# A minibinder on the loops of allophanate hydrolase subunit 1

The surface in play is a patch formed largely by loops on allophanate hydrolase subunit 1 from an unclassified Thalassotalea. A 63-residue minibinder covers it with helices 2 and 3 and its tail. Every structure and binding effect here is a computer prediction, not a measurement.

Target sequence: MANHYPLKSFQALSETAILFCWAEIIDPQLNQCIHRCKQAIANKFTDIIVDIVCSYSSMIVHLQPPTTANTALLEDMVRHIKKSIELPSEANKVQSKLHHIDVYYGYDAGWDLAYMEQQCQLTLQDIIARHTAPTYQVFANGFMPGFAYMGIIDQQLILPRHSTPRTSIPKGAVAIAEQQTAIYPKASPGGWLILGQTAMSLITADELSPTPVLQAGDQVKFNAISEQQFVQQGGSVMTNNDAW

Starting binder: MYYEIYEEMKKLSPKEFAEAFAKFIDKYIGKILEMEEETREELLDVFDEMYDYYEENYIKPRR

Folding the sequences together gives this model.
């Protein structure tokens, strides 16, 4: 099997943390490769690993004290990672969760839908069909709990973000920017194009210990719902006052 | 470096802070997970403080 995603570098970040890096690209197959490597390392080194954190193109392994990131351990982990990269993907397949997320795509909730109709030369129904048709992969969690980068969206929907970002986007806003889609887990400023709103909470209810519902490696399928269904799920449509 | 940006942003009005914060997110959000861990930790710490400030000074007063 050809090796498409070789490990580019590795280093100890501290006595208890090791960074492994691949090419700096956003690529779903690279992301899946990294998650396979995560699983392989977790399985092989179970007794000495506290956690493994993946990004778009990197993986950080956190070691359980008193284990330290010595040269022998680094070389052993690198050997195991390189083996995992060479194996067929099905041999290291990681079970991911599939999330179904209901979205209300009305013009009152999808603040940029009319703009998108004009820019993409698509009807509202076409935009909804194209946004809901794919099963998206979560590439990475963002820098705030519950913000998950998902992609890749339908090519006909690809648009740049707003050049003048909004100062307040509501919790639950479903958005796109360039090749990606995401959901705002709480009120935030931002320039992403807003297509709709969901009543689903993207972090757990405990604000003292919030945990993201969507995790890197998970899959997401959006389902269009009516305004009535959205309200029945506890949603309250947040309109765009800036449209004035 | 990022704390210096935050300290300068706190001199702005709440609305101007929110606008600057939006641009800060756009600039760094796609790169955060590809950064060296030390730099990423600083960015995440600063982001958390920026968000708390934004929430307390811009979002909550508007409710």
């Amino acid at each position: 099997m050809a090796n498409h995603y070789p490990l580019k570098s590795f280093q100890a970040l501290s006595e208890t943390a090791i960074l492994f890096c691949w090419a700096e690209i956003i690529d779903p197959q690279l992301n899946q490769c990294i998650h396979r490597c995560k699983q392989a390392i977790a399985n092989k080194f179970t007794d000495i690993i506290v956690d493994i954190v993946c990004s778009y193109s990197s993986m950080i392994v956190h070691l359980q004290p008193p284990t330290t990131a010595n040269t022998a351990l680094l070389e052993d982990m690198v050997r195991h990672i390189k083996k995992s990269i060479e194996l067929p993907s099905e041999a290291n397949k990681v079970q991911s969760k599939l999330h179904h997320i209901d979205v209300y795509y009305g013009y009152d909730a999808g603040w940029d839908l009319a703009y998108m109709e004009q820019q993409c030369q698509l009807t509202l129904q076409d935009i909804i069909a194209r946004h809901t048709a794919p099963t998206y992969q979560v590439f990475a969690n963002g820098f705030m709990p519950g913000f998950a980068y998902m992609g890749i969206i339908d090519q006909q929907l690809i648009l740049p973000r707003h050049s003048t970002p909004r100062t307040s986007i509501p919790k639950g806003a479903v958005a796109i920017a360039e090749q990606q889609t995401a959901i705002y887990p709480k009120a935030s400023p931002g320039g992403w194009l807003i297509l709709g709103q969901t009543a689903m909470s993207l972090i757990t209810a405990d604000e003292l210990s919030p945990t993201p519902v969507l995790q890197a490696g998970d899959q997401v399928k959006f389902n269009a719902i009516s305004e009535q269904q959205f309200v029945q799920q506890g949603g309250s449509v947040m309109t765009n006052n800036d449209a004035w | 470096m990022y704390y210096e940006i935050y300290e300068e942003m706190k001199k702005l009005s709440p609305k101007e802070f929110a606008e600057a914060f939006a641009k800060f997110i756009d600039k760094y959000i796609g790169k955060i997970l590809e950064m060296e861990e030390e730099t990423r930790e600083e960015l995440l710490d600063v982001f958390d403080e920026m968000y708390d400030y934004y929430e307390e000074n811009y979002i909550k007063p508007r409710r």

The patch offers nonpolar side chains such as F143, M144, P165 and P189, alongside polar R161 and T167. All edits are made in the binder, each time on the best design so far.

## Helices 2 and 3 against the loops

What does E34I do in helix 2, where the glutamate has no lasting contact with the target? The candidate ranks about the same and is set aside. Isoleucine finds no steady partner either, which may explain the indifference.

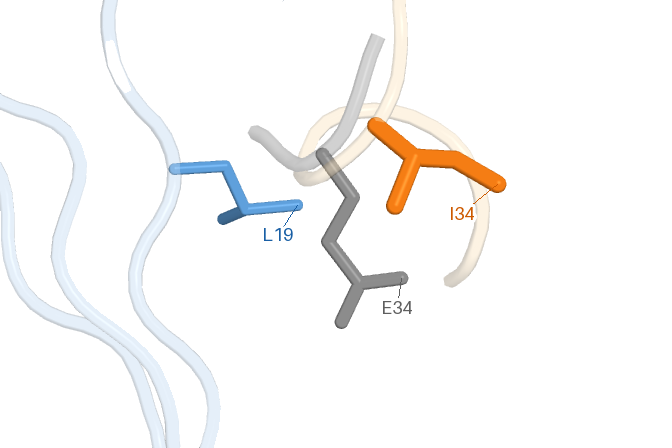
E34I near target L19, with the old side chain in gray, the new one in orange and the target in blue. The close-ups each come from a single predicted structure, whose polar contacts are dashed; the description keeps to bonds found in a majority of the models.

In helix 3, Y51 rests against the target's M144 and K186 and hydrogen-bonds to the backbone of A187. How does Y51G fare? It is predicted to be severely damaging, and the binder can no longer be placed reliably. Glycine gives up both ring and hydroxyl, and may also loosen the helix.

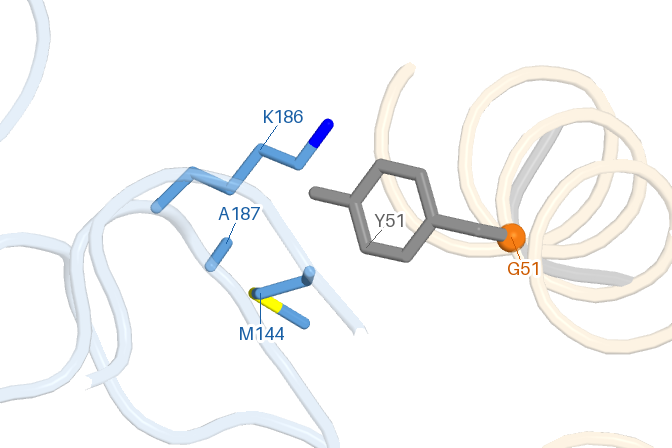
Y51G, overlaid on the earlier pose, beside target M144, K186 and A187.

What happens when F21W, I25L and Y58Q come together? In helix 2, F21 meets target P189 and I25 meets F143 and P189, while Y58 in the tail leans on and hydrogen-bonds to T167. The candidate ranks far worse, with no dependable binding position. Reshaping neighbouring nonpolar side chains may spoil the fit, but no single edit can be blamed.

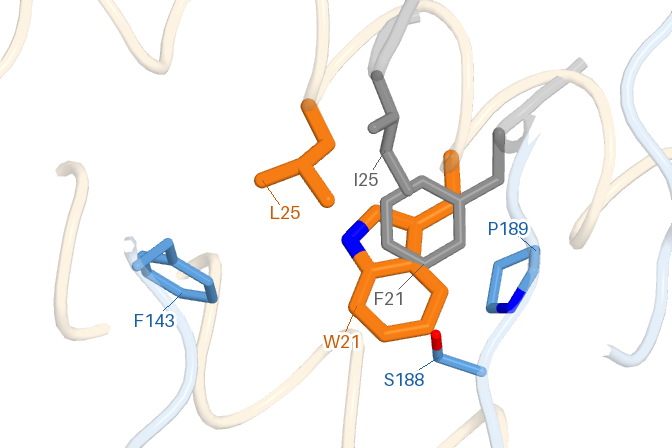
I25L and F21W near target F143, S188 and P189.

## The middle of helix 2

G30 only grazes the target's Y149. What follows from G30M? The modelled interaction gets stronger, and the edit is kept. Methionine reaches target Y56, Y149 and Q180, and binder I29 and L33 also gain contacts, although D26 loses its salt bridge to target R161. The flexible, nonpolar side chain probably fills space that glycine leaves empty.

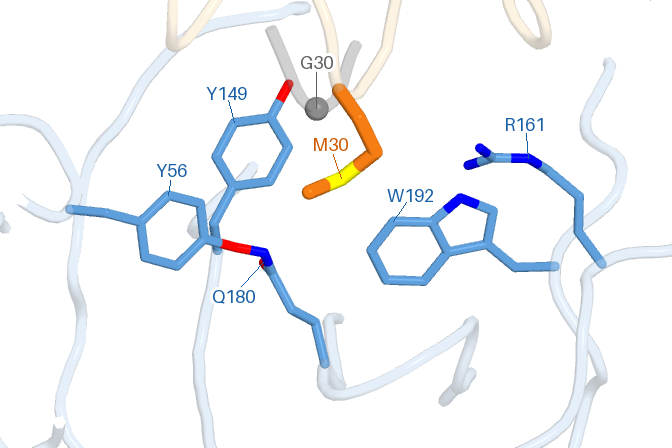
G30M among target Y56, Y149, R161, Q180 and W192.

How does the design respond to A22G, where alanine sits against the target's P165 and P189? The edit is predicted to be tolerated, but brings no gain and is not kept. Glycine just brushes those prolines and G190, suggesting that the methyl group contributes little.

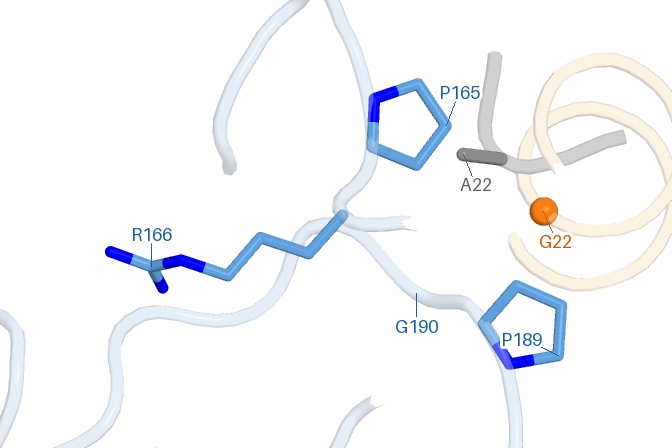
A22G beside target P165, P189 and G190.

K23 also lies against target P165. Does K23N change anything? It is predicted to diminish binding. Asparagine still touches P165, but binder D26 loses that contact and binder R62 parts from target W244. The cause is unclear, though lysine's longer chain may suit this spot or the helix better.

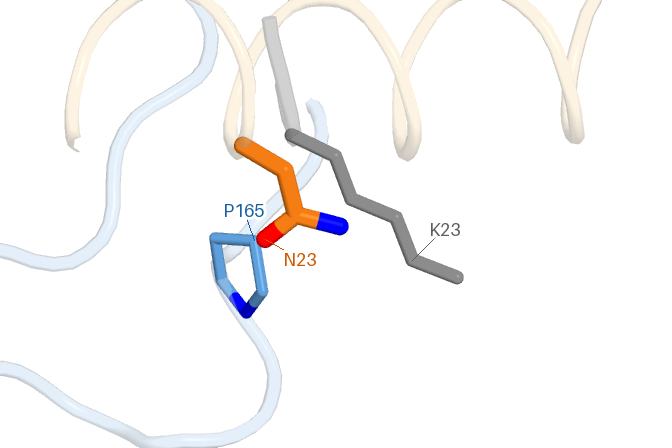
K23N next to target P165.

What about D26E, which lengthens an acid resting on the target's R161 and P165? The candidate ranks about level, so aspartate stays. Glutamate forms a salt bridge with R161, adds hydrogen bonds involving R161 and the G191 backbone, and reaches G190, while binder M30 loses target Q180. The gains may be offset by that loss or by the cost of shedding water from polar groups.

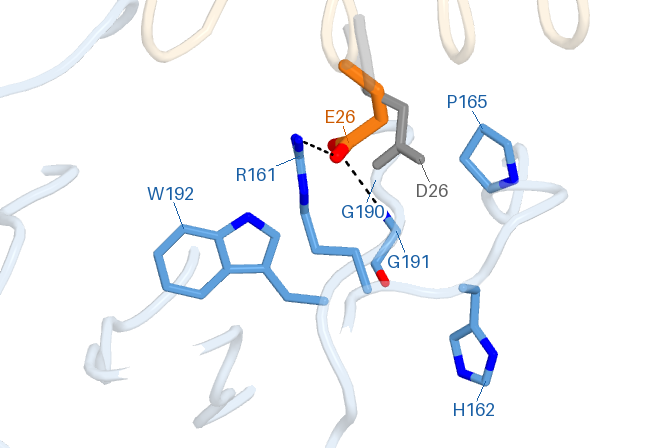
D26E near target R161, P165, G190 and G191.

## The tail and the helices beside it

Y58 in the tail lies against target T167 and hydrogen-bonds to it. Where does Y58H leave the design? It is predicted to be advantageous and joins M30 in the best design so far. The smaller histidine ring keeps both interactions. Elsewhere, binder D26 regains its salt bridge with target R161, and binder I29 and L33 pick up target G142 and S55, while a few other contacts lapse. A subtle reseating may be responsible, since the local contacts do not explain the gain.

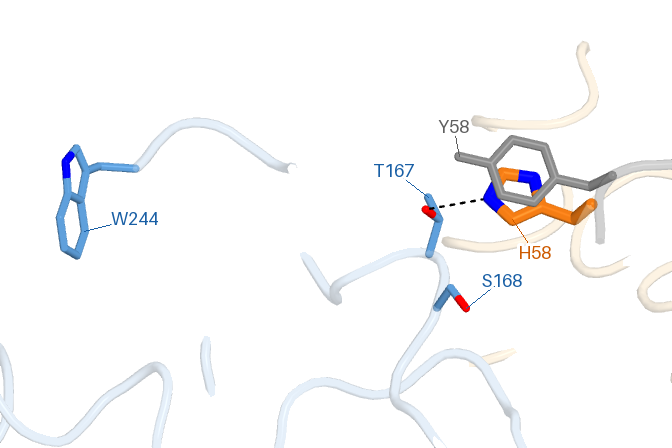
Y58H beside target T167, S168 and W244.

Helix 2 sets A22 against the target's P165, P189 and G190, Y28 against F143, and L33 against S55. What comes of combining A22L, Y28F and L33P? The modelled interaction gets much weaker, and no trustworthy pose emerges. Proline could disrupt the helix and leucine could crowd position 22, but these effects cannot be separated.

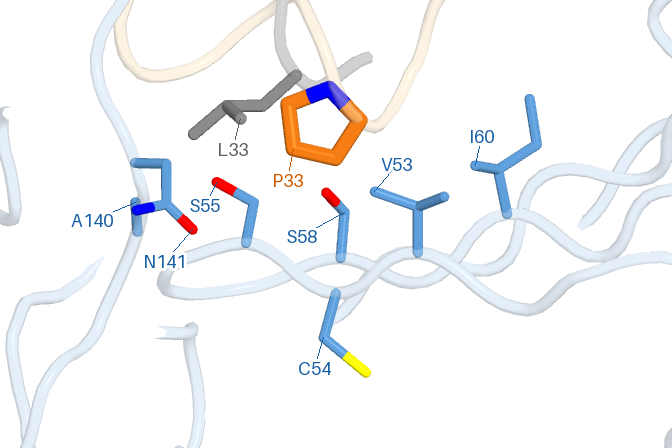
L33P near target V53, S55, S58 and A140.

Does N57L matter, given that this helix 3 asparagine holds no steady contact with the target? The ranking is essentially unchanged, and the edit is left behind. Leucine finds no partner either, so its nonpolar surface apparently has nothing to bury against.

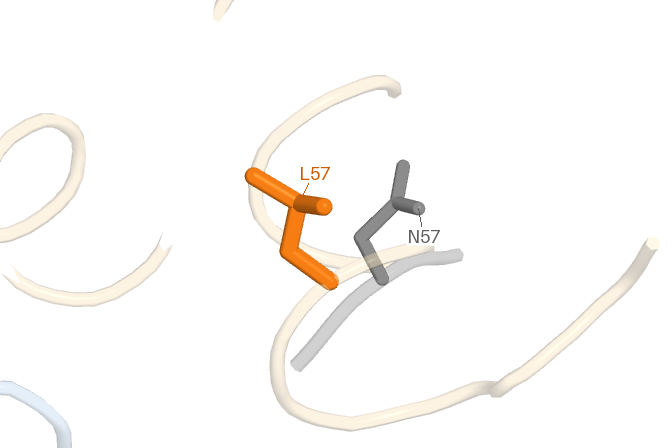
N57L, with no target residue close enough to be drawn.

Y54 in helix 3 lies against target T167, S188 and P189 and hydrogen-bonds to the T167 backbone. What is the effect of Y54F, which removes just the hydroxyl? It is predicted to diminish binding sharply. The ring keeps its neighbours and adds S168, but the hydrogen bond is gone, and a few contacts shift elsewhere. That bond probably anchors the helix in a way that packing cannot replace.

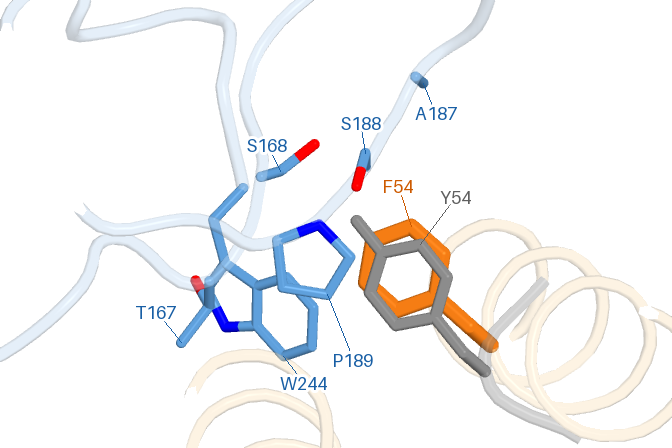
Y54F among target T167, S168, S188 and P189.

How do K15L, Y28H and I59T perform as a set? In helix 2, K15 skims target T167 and Y28 rests on F143, while I59 in the tail touches A187. The candidate ranks far worse. L15 settles against T167, but H28 and T59 have no steady partners. Binder I32 and L44 also lose target F143, and E36 loses S14. Thinner cover over F143 is a plausible cause, though no edit is isolated.

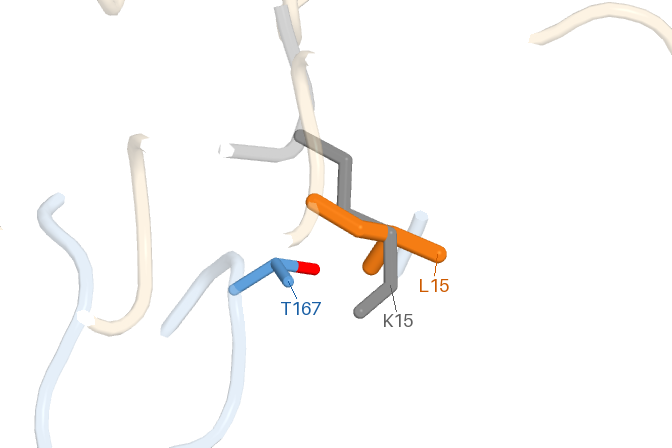
K15L beside target T167.

## Helix 2 and the target's strands

E19 touches target P165, I29 lies against G142, F143 and Y149, and E36, in the loop after helix 2, meets S14. What results from E19I, I29D and E36P together? The combination is predicted to boost binding, and all three edits are carried forward. I19 keeps P165, P36 rests on target L13, and binder I59 loses A187. D29 retains isoleucine's neighbours and adds hydrogen bonds to Y149 and the F143 backbone. Those partners may make an acid welcome here, but the credit belongs to the set.

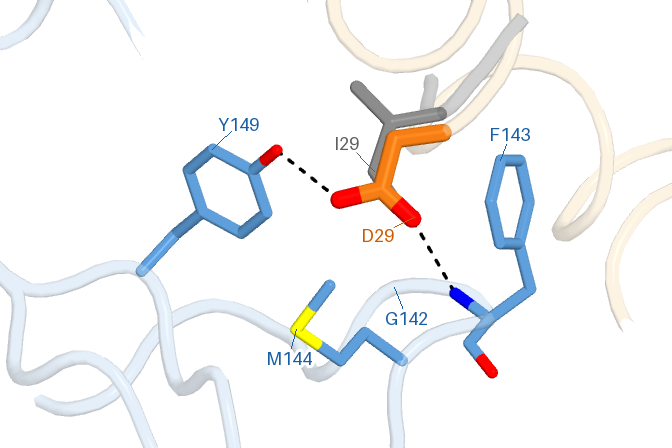
I29D beside target G142, F143, M144 and Y149.

By now, binder E34 touches the target's L19 and S58 and hydrogen-bonds to S55 and S58. How does E34D compare? The modelled interaction gets weaker. Aspartate keeps L19 and the bond to S58 but loses S55, probably for lack of reach. This fits the neutral result of E34I, made when the position had no steady contacts to lose.

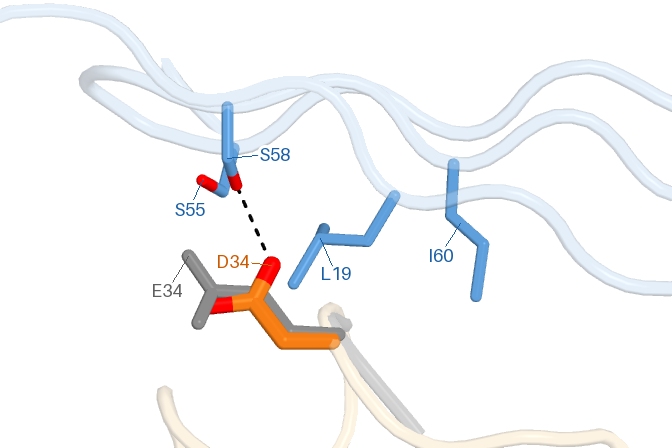
E34D near target L19, S55, S58 and I60.

Y28 and helix 3's L44 both touch target F143, and L33 lies against V53 and S55. What do Y28D, L33S and L44F do together? They are predicted to be highly damaging. F44 still meets F143, but D28 has no steady contact, S33 keeps only V53, and binder M30 loses target Y149. Lost nonpolar packing is a likely reason, though the edits' shares are unknown.

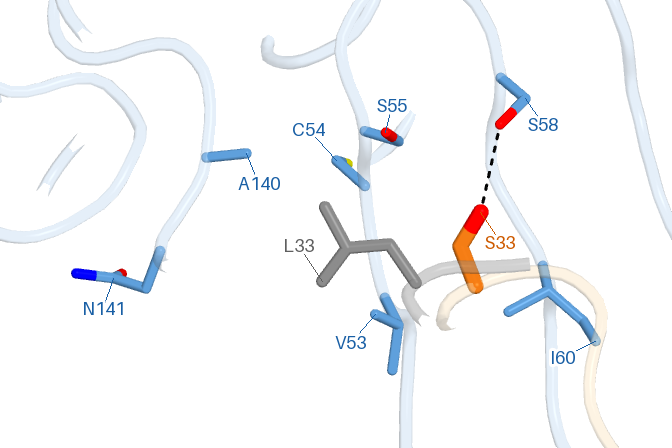
L33S near target V53, C54, S55 and A140.

## The interface as a whole

The best design overall carries E19I, I29D, G30M, E36P and Y58H. It ranks far better than the start, and its interface is predicted with confidence.

Final binder: MYYEIYEEMKKLSPKEFAIAFAKFIDKYDMKILEMPEETREELLDVFDEMYDYYEENHIKPRR

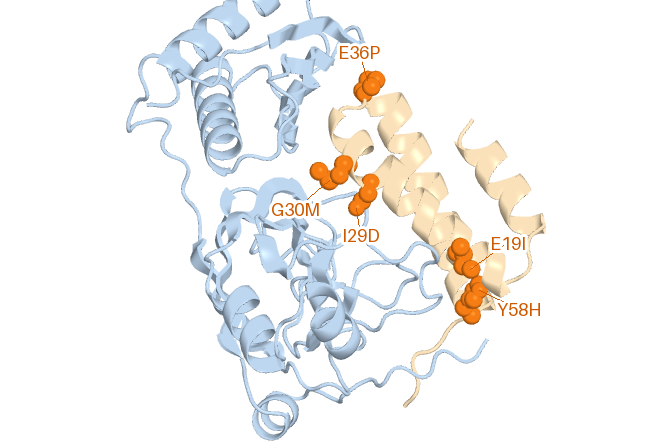
The final complex, with the target in pale blue, the binder in pale orange and the changed side chains as orange spheres.

The predictions favor broad nonpolar cover of the target's F143, supplied by binder F24, I25, Y28, I32, L44 and F47, with F21 against P189. They favor tyrosines at binder positions 51 and 54, each hydrogen-bonded to the target's backbone, and a long nonpolar side chain at 30 reaching Y56 and Y149.

Polar groups appear to do best where partners lie within reach: glutamate at 34 for the target's serines and, on less direct evidence, aspartate at 29 for Y149 and the F143 backbone. Either acid serves at 26, near target R161. Histidine is preferred to tyrosine at 58, and lysine to asparagine at 23.

The predictions argue against removing the side chain at 51 or the hydroxyl at 54, and against shortening the acid at 34. Polar replacements at 28, and serine or proline at 33, also call for caution, although they appear only alongside other edits.